A helical minibinder for an IS110-like transposase protein

The site considered here mixes aliphatic side chains with acidic and neutral polar groups, spread over helices and loops. A binder must cover the nonpolar surface without leaving the polar groups deprived of both water and hydrogen-bond partners. The target is a Deinococcus protein containing a transposase IS110-like N-terminal domain, and the binder is a 64-residue helical miniprotein.

Target sequence: MSEETFVGIDVSKARLDGAILPSGEIFAVDQTQDGLSTLLIRLSDVQPALVVVEATGGLEQAAMLALHDAGIPVSVLNPRQVRHFSRALGKHAKTDRIDAVLLARFAQTLHPPAQVPGDASQRALEALLARRR

Starting binder: SEELDRLLFLAIVKAVRYRYEARKAREDGDEEAYDEAMELYYAIIDDIKDIKREIRRVERAAQQ

Predicted structure:
């Protein structure tokens, strides 16, 4: 049987940390236009069935819109959902790479519905693209 | 330039989208949709090459 691929992305101000299941591959890109381009190209090679991102005070919105506009299914989780899932699994992990793995596992296990970005995501992406970095 | 960098990003977004559309068409057994998506993909790949070439030209001119 073919296996579907799932991606989790943990977002911070400076970085996007990703994990790919079932392969277990970990990666990181900068929260910049170049980093978003690198993310999109990598995910076009991976062809994930779903990408899951945790809401992080709006920092996730540029990535969400970029993924959506590229046709990549994306779901944004609130921190409460992630915390409840982590407790259900009994996770002990404490690093950002482990957080991305948890998000990928959420996608793999629960298949949350893909979401359509709102207007705030458009403004976030435009702001990111206007920055020179 | 900022405009060329933005055009490159948007072209990459389109290229990724066409690849996803092609994969879904193949999974659905829709060969016509697959061929259409791949045609668009290769066209945008050519556009990306042109944009990258122009970016390099502008950068070289700025360094003279």
């Amino acid at each position: 049987m073919s296996e579907e691929t799932f991606v989790g992305i943990d977002v911070s101000k400076a970085r996007l940390d990703g994990a790919i299941l079932p392969s277990g591959e970990i990666f990181a890109v900068d929260q910049t236009q170049d980093g978003l381009s690198t993310l999109l190209i990598r995910l076009s090679d991976v062809q994930p069935a779903l990408v899951v991102v945790e809401a992080t005070g709006g920092l996730e919105q540029a990535a969400m819109l970029a993924l959506h506009d590229a046709g990549i299914p994306v779901s944004v989780l609130n921190p409460r959902q992630v915390r409840h899932f982590s407790r259900a699994l009994g996770k002990h992990a404490k690093t950002d790479r482990i957080d991305a793995v948890l998000l990928a596992r959420f996608a793999q296990t629960l298949h949350p519905p893909a979401q359509v970005p709102g207007d705030a995501s458009q403004r976030a992406l435009e702001a990111l693209l206007a920055r020179r970095r | 330039s900022e405009e060329l960098d933005r055009l490159l990003f948007l072209a990459i977004v389109k290229a990724v989208r066409y690849r996803y559309e092609a994969r879904k068409a193949r999974e659905d057994g829709d060969e016509e949709a697959y061929d259409e998506a791949m045609e668009l993909y290769y066209a945008i790949i050519d556009d990306i090459k042109d944009i990258k070439r122009e970016i390099r030209r502008v950068e070289r001119a700025a360094q003279q």

All structures and outcomes below come from computational prediction and assessment of the interface, not from measurement. Each mutant is built on the best design so far, called the template, and replaces it only if predicted to bind better.

Initially, the binder's first helix lays Phe9, Ile12, Val13, Val16 and Tyr20 against the target, while Glu2, Asp5, Arg17, Arg19 and Arg23 make polar contacts.

Should D5E and F9Y be adopted, the target is predicted to be held more tightly. The longer Glu5 keeps the backbone hydrogen bond to target Gln33, though it lies near the like charge of Asp34. Phe9 touches target Gln33, Leu36, Ser37, Leu40, Leu125 and Leu129, whereas the more polar Tyr9 retains only Gln33, Leu40 and Leu129. These local changes do not explain the gain. It may arise elsewhere, since binder Arg6 now rests on target Leu129 and binder Arg17 adds a hydrogen bond to the backbone of His68. Both mutations enter the template.

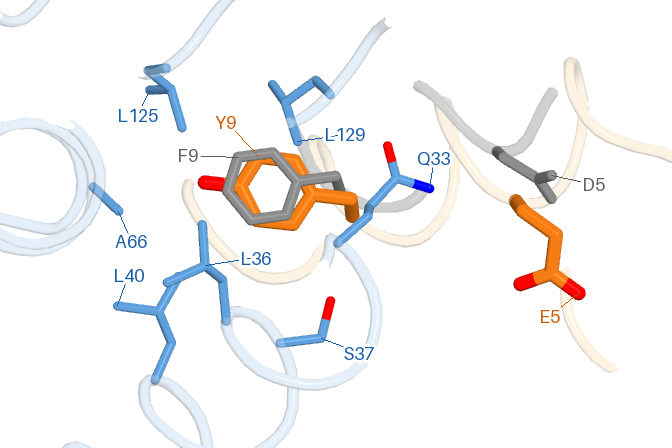
D5E and F9Y near target Gln33, Leu40 and Leu129, with old side chains in gray, new ones in orange and target residues in blue. These views use one predicted model apiece and draw its polar contacts as dashes; the discussion ignores those that don't recur across predictions.

Following R17Y and R19K, predicted binding is greatly reduced. In the template, Arg17 hydrogen-bonds to the target backbone at His68, Asp69 and Ala70, while Arg19 bonds to the backbone of Ser44 and forms a salt bridge with Asp45. The mutant cannot be placed reliably on the target, so its contacts are unknown. Plausibly, neither tyrosine nor the shorter lysine reproduces arginine's spread of hydrogen-bond donors.

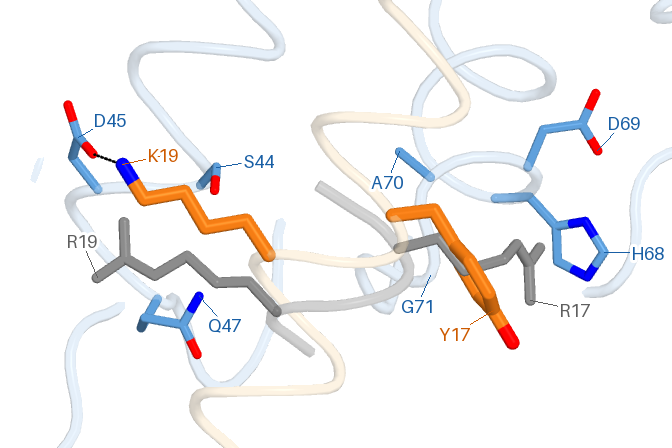
R17Y and R19K beside target Ser44, Asp45, His68, Asp69 and Ala70.

V13A and Y20R are expected to leave the binder gripping the target far less tightly. Val13 normally sits against target Asp69 and Ala70, and Tyr20 lies among the loop residues Gln47, Gly71, Ile72 and Pro73. No dependable bound structure emerges. Alanine may leave a gap, and a flexible, charged arginine may be a poor substitute for an aromatic ring.

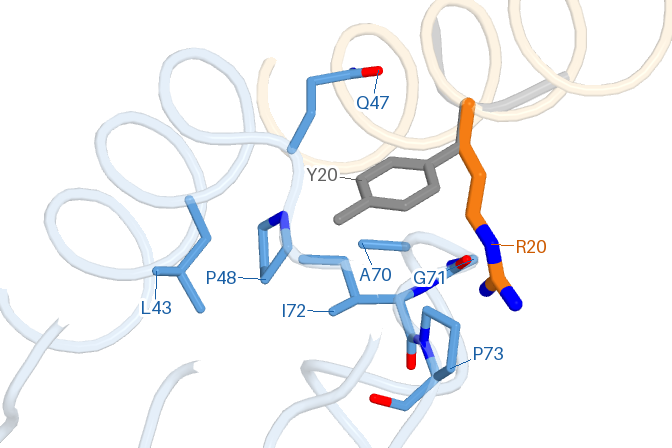
Y20R, laid onto the template's pose, among target Gln47, Pro48, Ile72 and Pro73.

In terms of predicted binding, E2R with R17V is a large step backward from the template. Glu2 forms a salt bridge with target Arg132, which an arginine would be expected to repel. Valine, meanwhile, has no side-chain donor to replace that of Arg17. Either could matter, and the mutant's position is too uncertain to decide between them.

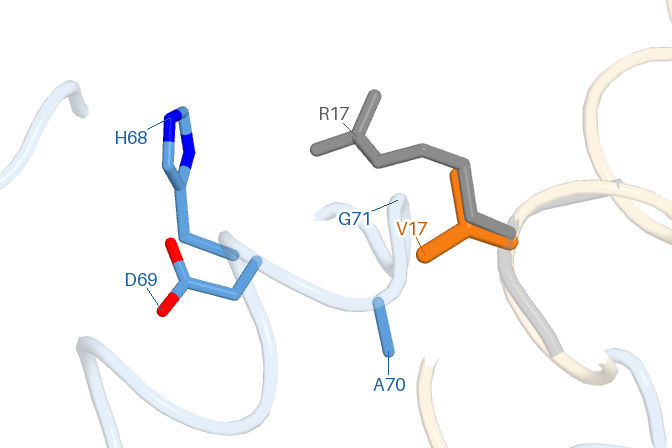
R17V, laid onto the template's pose, facing target His68, Asp69 and Ala70.

Should V13H and R23Y be introduced, the target is expected to be held much more weakly. The model finds no convincing arrangement for the complex. Histidine may be too bulky for the space Val13 occupies beside target Ala70, and tyrosine may fail to replace Arg23, which lies along target Gln47 and hydrogen-bonds to its backbone.

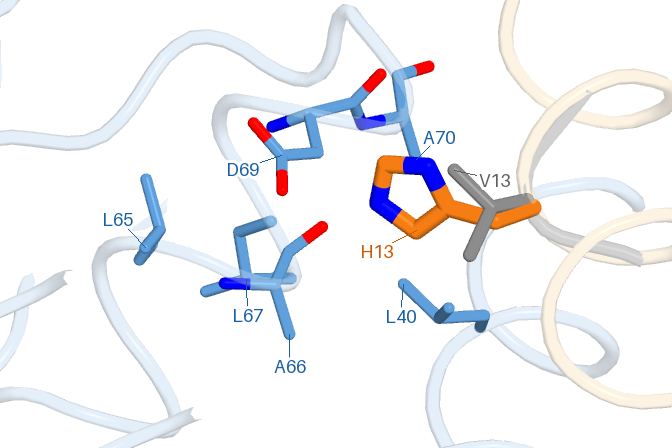
V13H, superimposed on the template's pose, near target Leu40, Ala66, Asp69 and Ala70.

Following Y9L and I12F, computed binding falls sharply. The mutations remove the ring that meets target Gln33, Leu40 and Leu129, and add one where Ile12 meets target Ile41. Both new residues are hydrophobic, yet the binder has no well-defined placement, which suggests that shape matters here as well as nonpolar character.

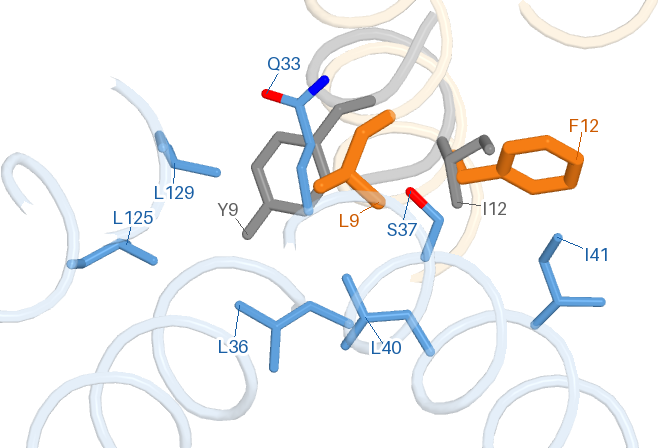
Y9L and I12F, laid onto the template's pose, near target Gln33, Leu40, Ile41 and Leu129.

E2D and R17E are predicted to leave the binder attached far less tightly. Aspartate keeps the charge of Glu2 but has less reach toward target Arg132. Glutamate at position 17 would present a negative charge to backbone carbonyls and to the acidic Asp69 of the target. That looks the more damaging change, although there is no trustworthy structure to confirm it.

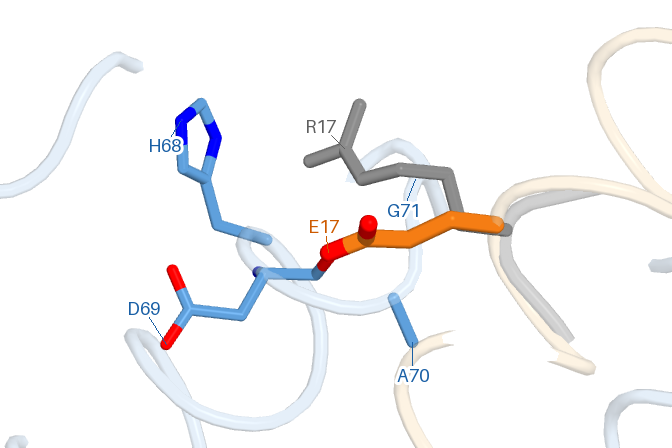
R17E, superimposed on the template's pose, beside target His68, Asp69 and Ala70.

For modelled binding, R19L with R23E is a major setback. Leucine can reproduce neither the salt bridge from Arg19 to target Asp45 nor its hydrogen bond to Ser44, and glutamate cannot donate to the backbone of Gln47 as Arg23 does. The bound arrangement is unresolved, perhaps because this end of the helix loses its polar anchors.

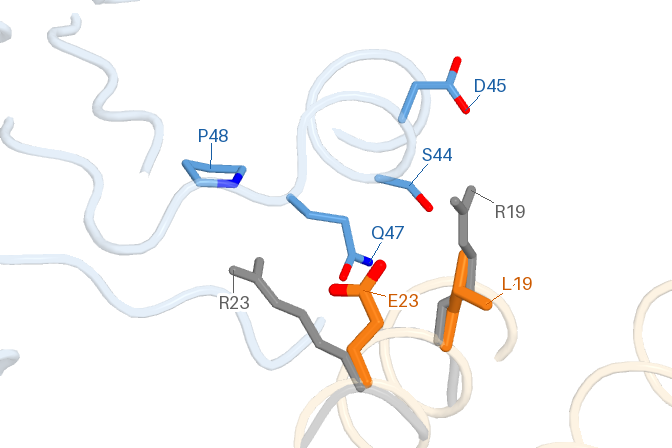
R19L and R23E, laid onto the template's pose, near target Ser44, Asp45 and Gln47.

Should R6Q and R17T be adopted, the predicted hold on the target is much weaker. Glutamine alters the side chain lying on target Leu129, and threonine is probably too short to bond to the target backbone as Arg17 does. Again the complex is poorly defined. Aromatic, aliphatic, acidic and small polar replacements of Arg17 have now all fared badly, though always alongside another mutation.

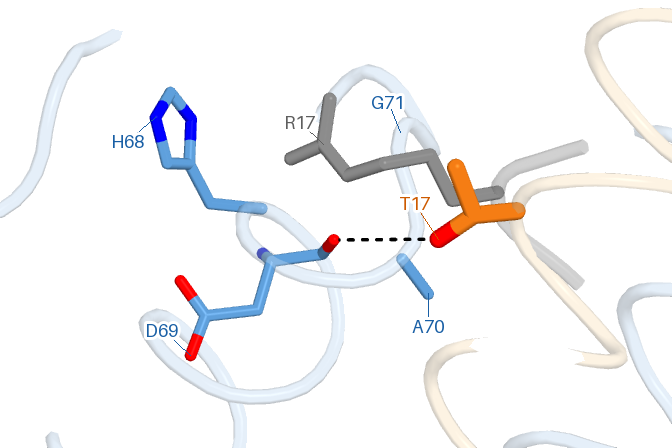
R17T beside target His68, Asp69, Ala70 and Gly71.

Following E5Y and Y9M, modelled binding is greatly diminished. Removing Glu5 should relieve any repulsion from target Asp34, but no net benefit appears. Without a credible placement, one can only infer that tyrosine fits poorly beside target Gln33, or that flexible methionine cannot stand in for the ring of Tyr9. The template still carries just D5E and F9Y.

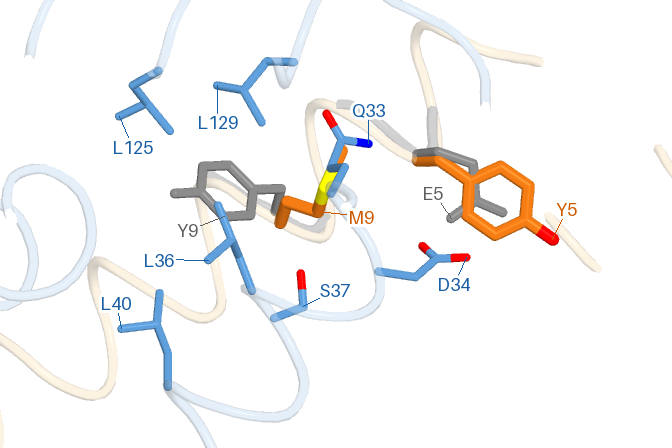
E5Y and Y9M, laid onto the template's pose, near target Gln33, Asp34, Leu40 and Leu129.

E2A and Y20F are expected to leave the binder holding the target far more tightly. Ala2 gives up the salt bridge to target Arg132 and makes no lasting contact. Phe20, lacking the hydroxyl, loses the hydrogen bond to the backbone of target Pro48. Its ring now sits against Gln47, Pro48 and Ile72, leaving Gly71 and Pro73, and binder Tyr9 loses touch with target Leu40.

The contacts alone do not account for so large a gain. One possibility is that the Tyr20 hydroxyl costs more to strip of water than its hydrogen bond repays. Alanine also favors helix formation, and neither mutation is tested alone. Both pass into the template.

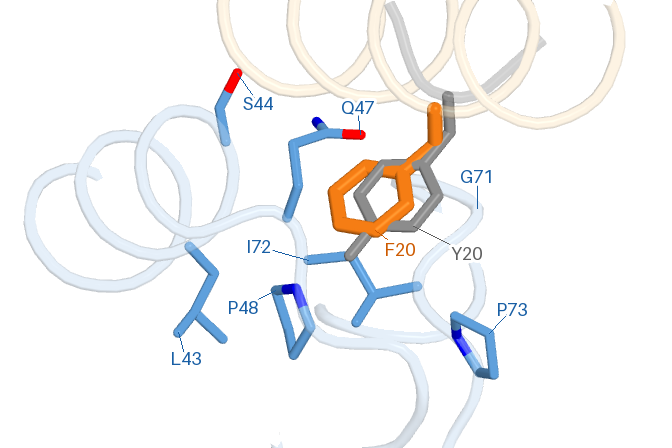
Y20F among target Gln47, Pro48, Gly71, Ile72 and Pro73.

In terms of computed binding, E5I with R6S is a long step back from the new template. Ile5 exchanges the backbone hydrogen bond to target Gln33 for packing against Gln33 and Arg132, while the short Ser6 only grazes Leu129. Binder Tyr9 gains contact with target Leu125, but Arg17 loses its main-chain hydrogen bond with target Ala70, and Arg19 its bond to Ser44. Changes near one end of the helix may therefore shift its seating several turns away.

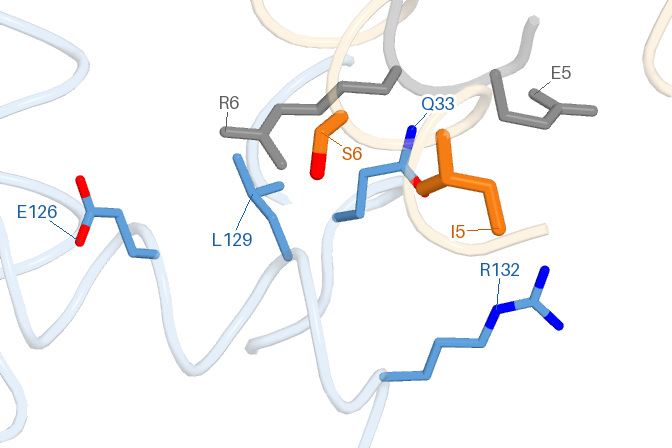
E5I and R6S near target Gln33, Leu129 and Arg132.

Should R6K and R19Y be made, the target is predicted to be held far more loosely. Lysine preserves the charge of Arg6 but may cover target Leu129 less well. In this template Arg19 retains only its hydrogen bond to the backbone of target Ser44, which a rigid tyrosine may be unable to match. The prediction settles on no clear binding mode.

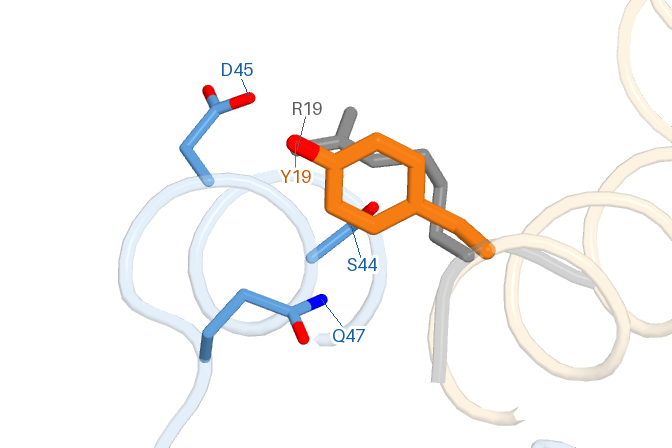
R19Y, superimposed on the template's pose, beside target Ser44, Asp45 and Gln47.

Following Y9M and R19L, predicted binding drops steeply. The mutant lacks both the ring that rests on target Gln33 and Leu129 and the donor to Ser44, and its orientation is uncertain. Each substitution has already appeared in a different unfavorable pair, which casts suspicion on both without isolating either.

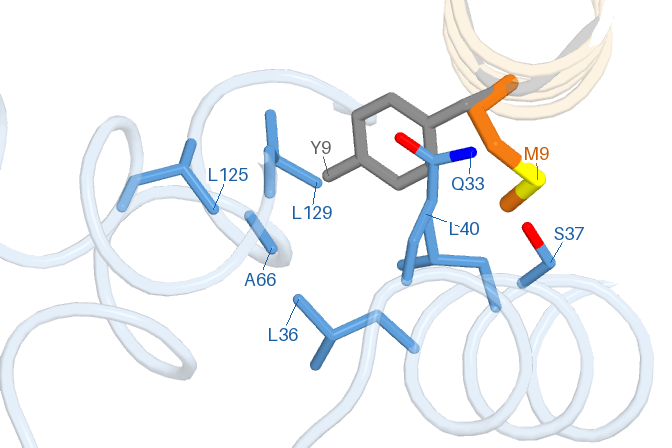
Y9M, laid onto the template's pose, near target Gln33, Leu36, Leu125 and Leu129.

V16M and E59R are predicted to leave the binder much less firmly bound. Val16 nestles among target Leu40, Ser44, Ala70 and Ile72, whereas Glu59, on the binder's second helix, has no persistent contact with the target. Crowding by the longer methionine is the simpler explanation, but with no reliable model of the complex, an indirect effect of the charge reversal remains possible.

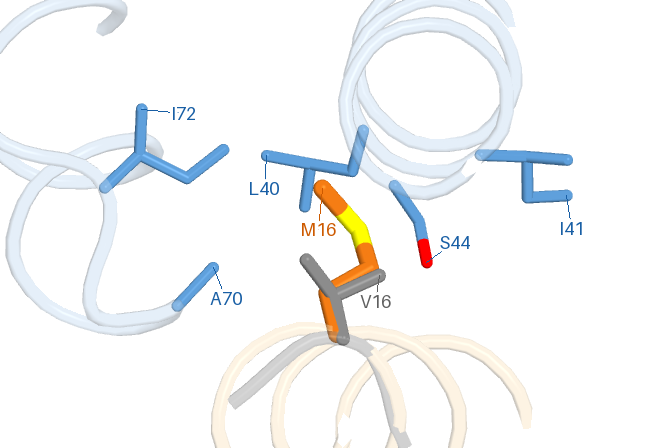
V16M, laid onto the template's pose, among target Leu40, Ser44, Ala70 and Ile72.

As for expected binding, Y9L with F20W falls far short of the template. Trp20 keeps the contacts of Phe20 and adds target Pro73, Leu9 keeps Leu129 but trades Gln33 for Leu36, and binder Ile12 gains target Leu40. However, the hydrogen bonds from Glu5 to target Gln33 and from Arg19 to target Ser44 disappear, as does the close approach of Glu5 to Asp34. The added packing may come at the price of displacing the helix from its polar partners.

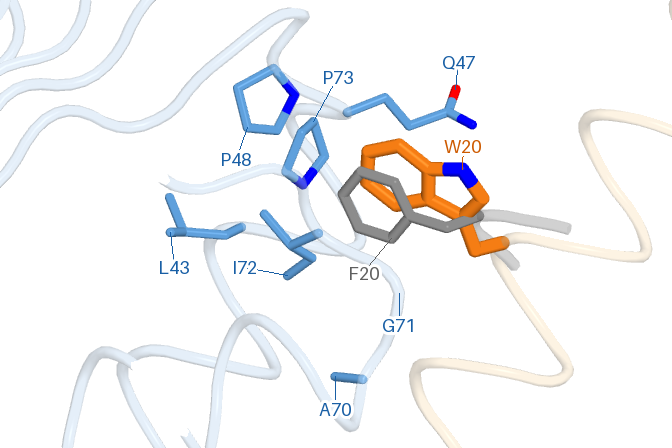
F20W among target Gln47, Pro48, Ile72 and Pro73.

The best design overall thus carries E2A, D5E, F9Y and Y20F. It is predicted to bind far better than the starting binder, and its interface is modelled with confidence.

Final binder: SAELERLLYLAIVKAVRYRFEARKAREDGDEEAYDEAMELYYAIIDDIKDIKREIRRVERAAQQ

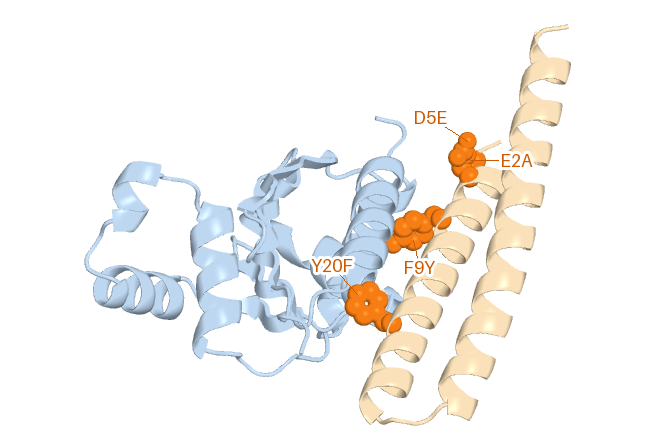
The final complex, with the target in pale blue, the binder in pale orange and the side chains that differ from the start as orange spheres.

The predictions favor a single helical face with closely fitted nonpolar residues at its center: Ile12 against target Ile41, Val13 against Asp69 and Ala70, and Val16 among Leu40, Ser44, Ala70 and Ile72. Aromatic rings flank this center, with Tyr9 on target Gln33 and Leu129, and Phe20 on Gln47, Pro48 and Ile72. Long hydrogen-bond donors are preferred at binder positions 17, 19 and 23, where arginines reach the target backbone at Asp69, Ser44 and Gln47, respectively. Near the start of the helix, Glu5 bonds to target Gln33 and Arg6 covers Leu129, while the salt bridge from position 2 is dispensable.

The predictions disfavor replacing these arginines, resizing the central residues, putting leucine or methionine at position 9, or putting arginine or tryptophan at position 20. Because every mutant changes two residues, each single-position preference is an inference. Taken together, they favor a helix that keeps its hydrogen bonds to the target backbone over one that gives them up for extra packing.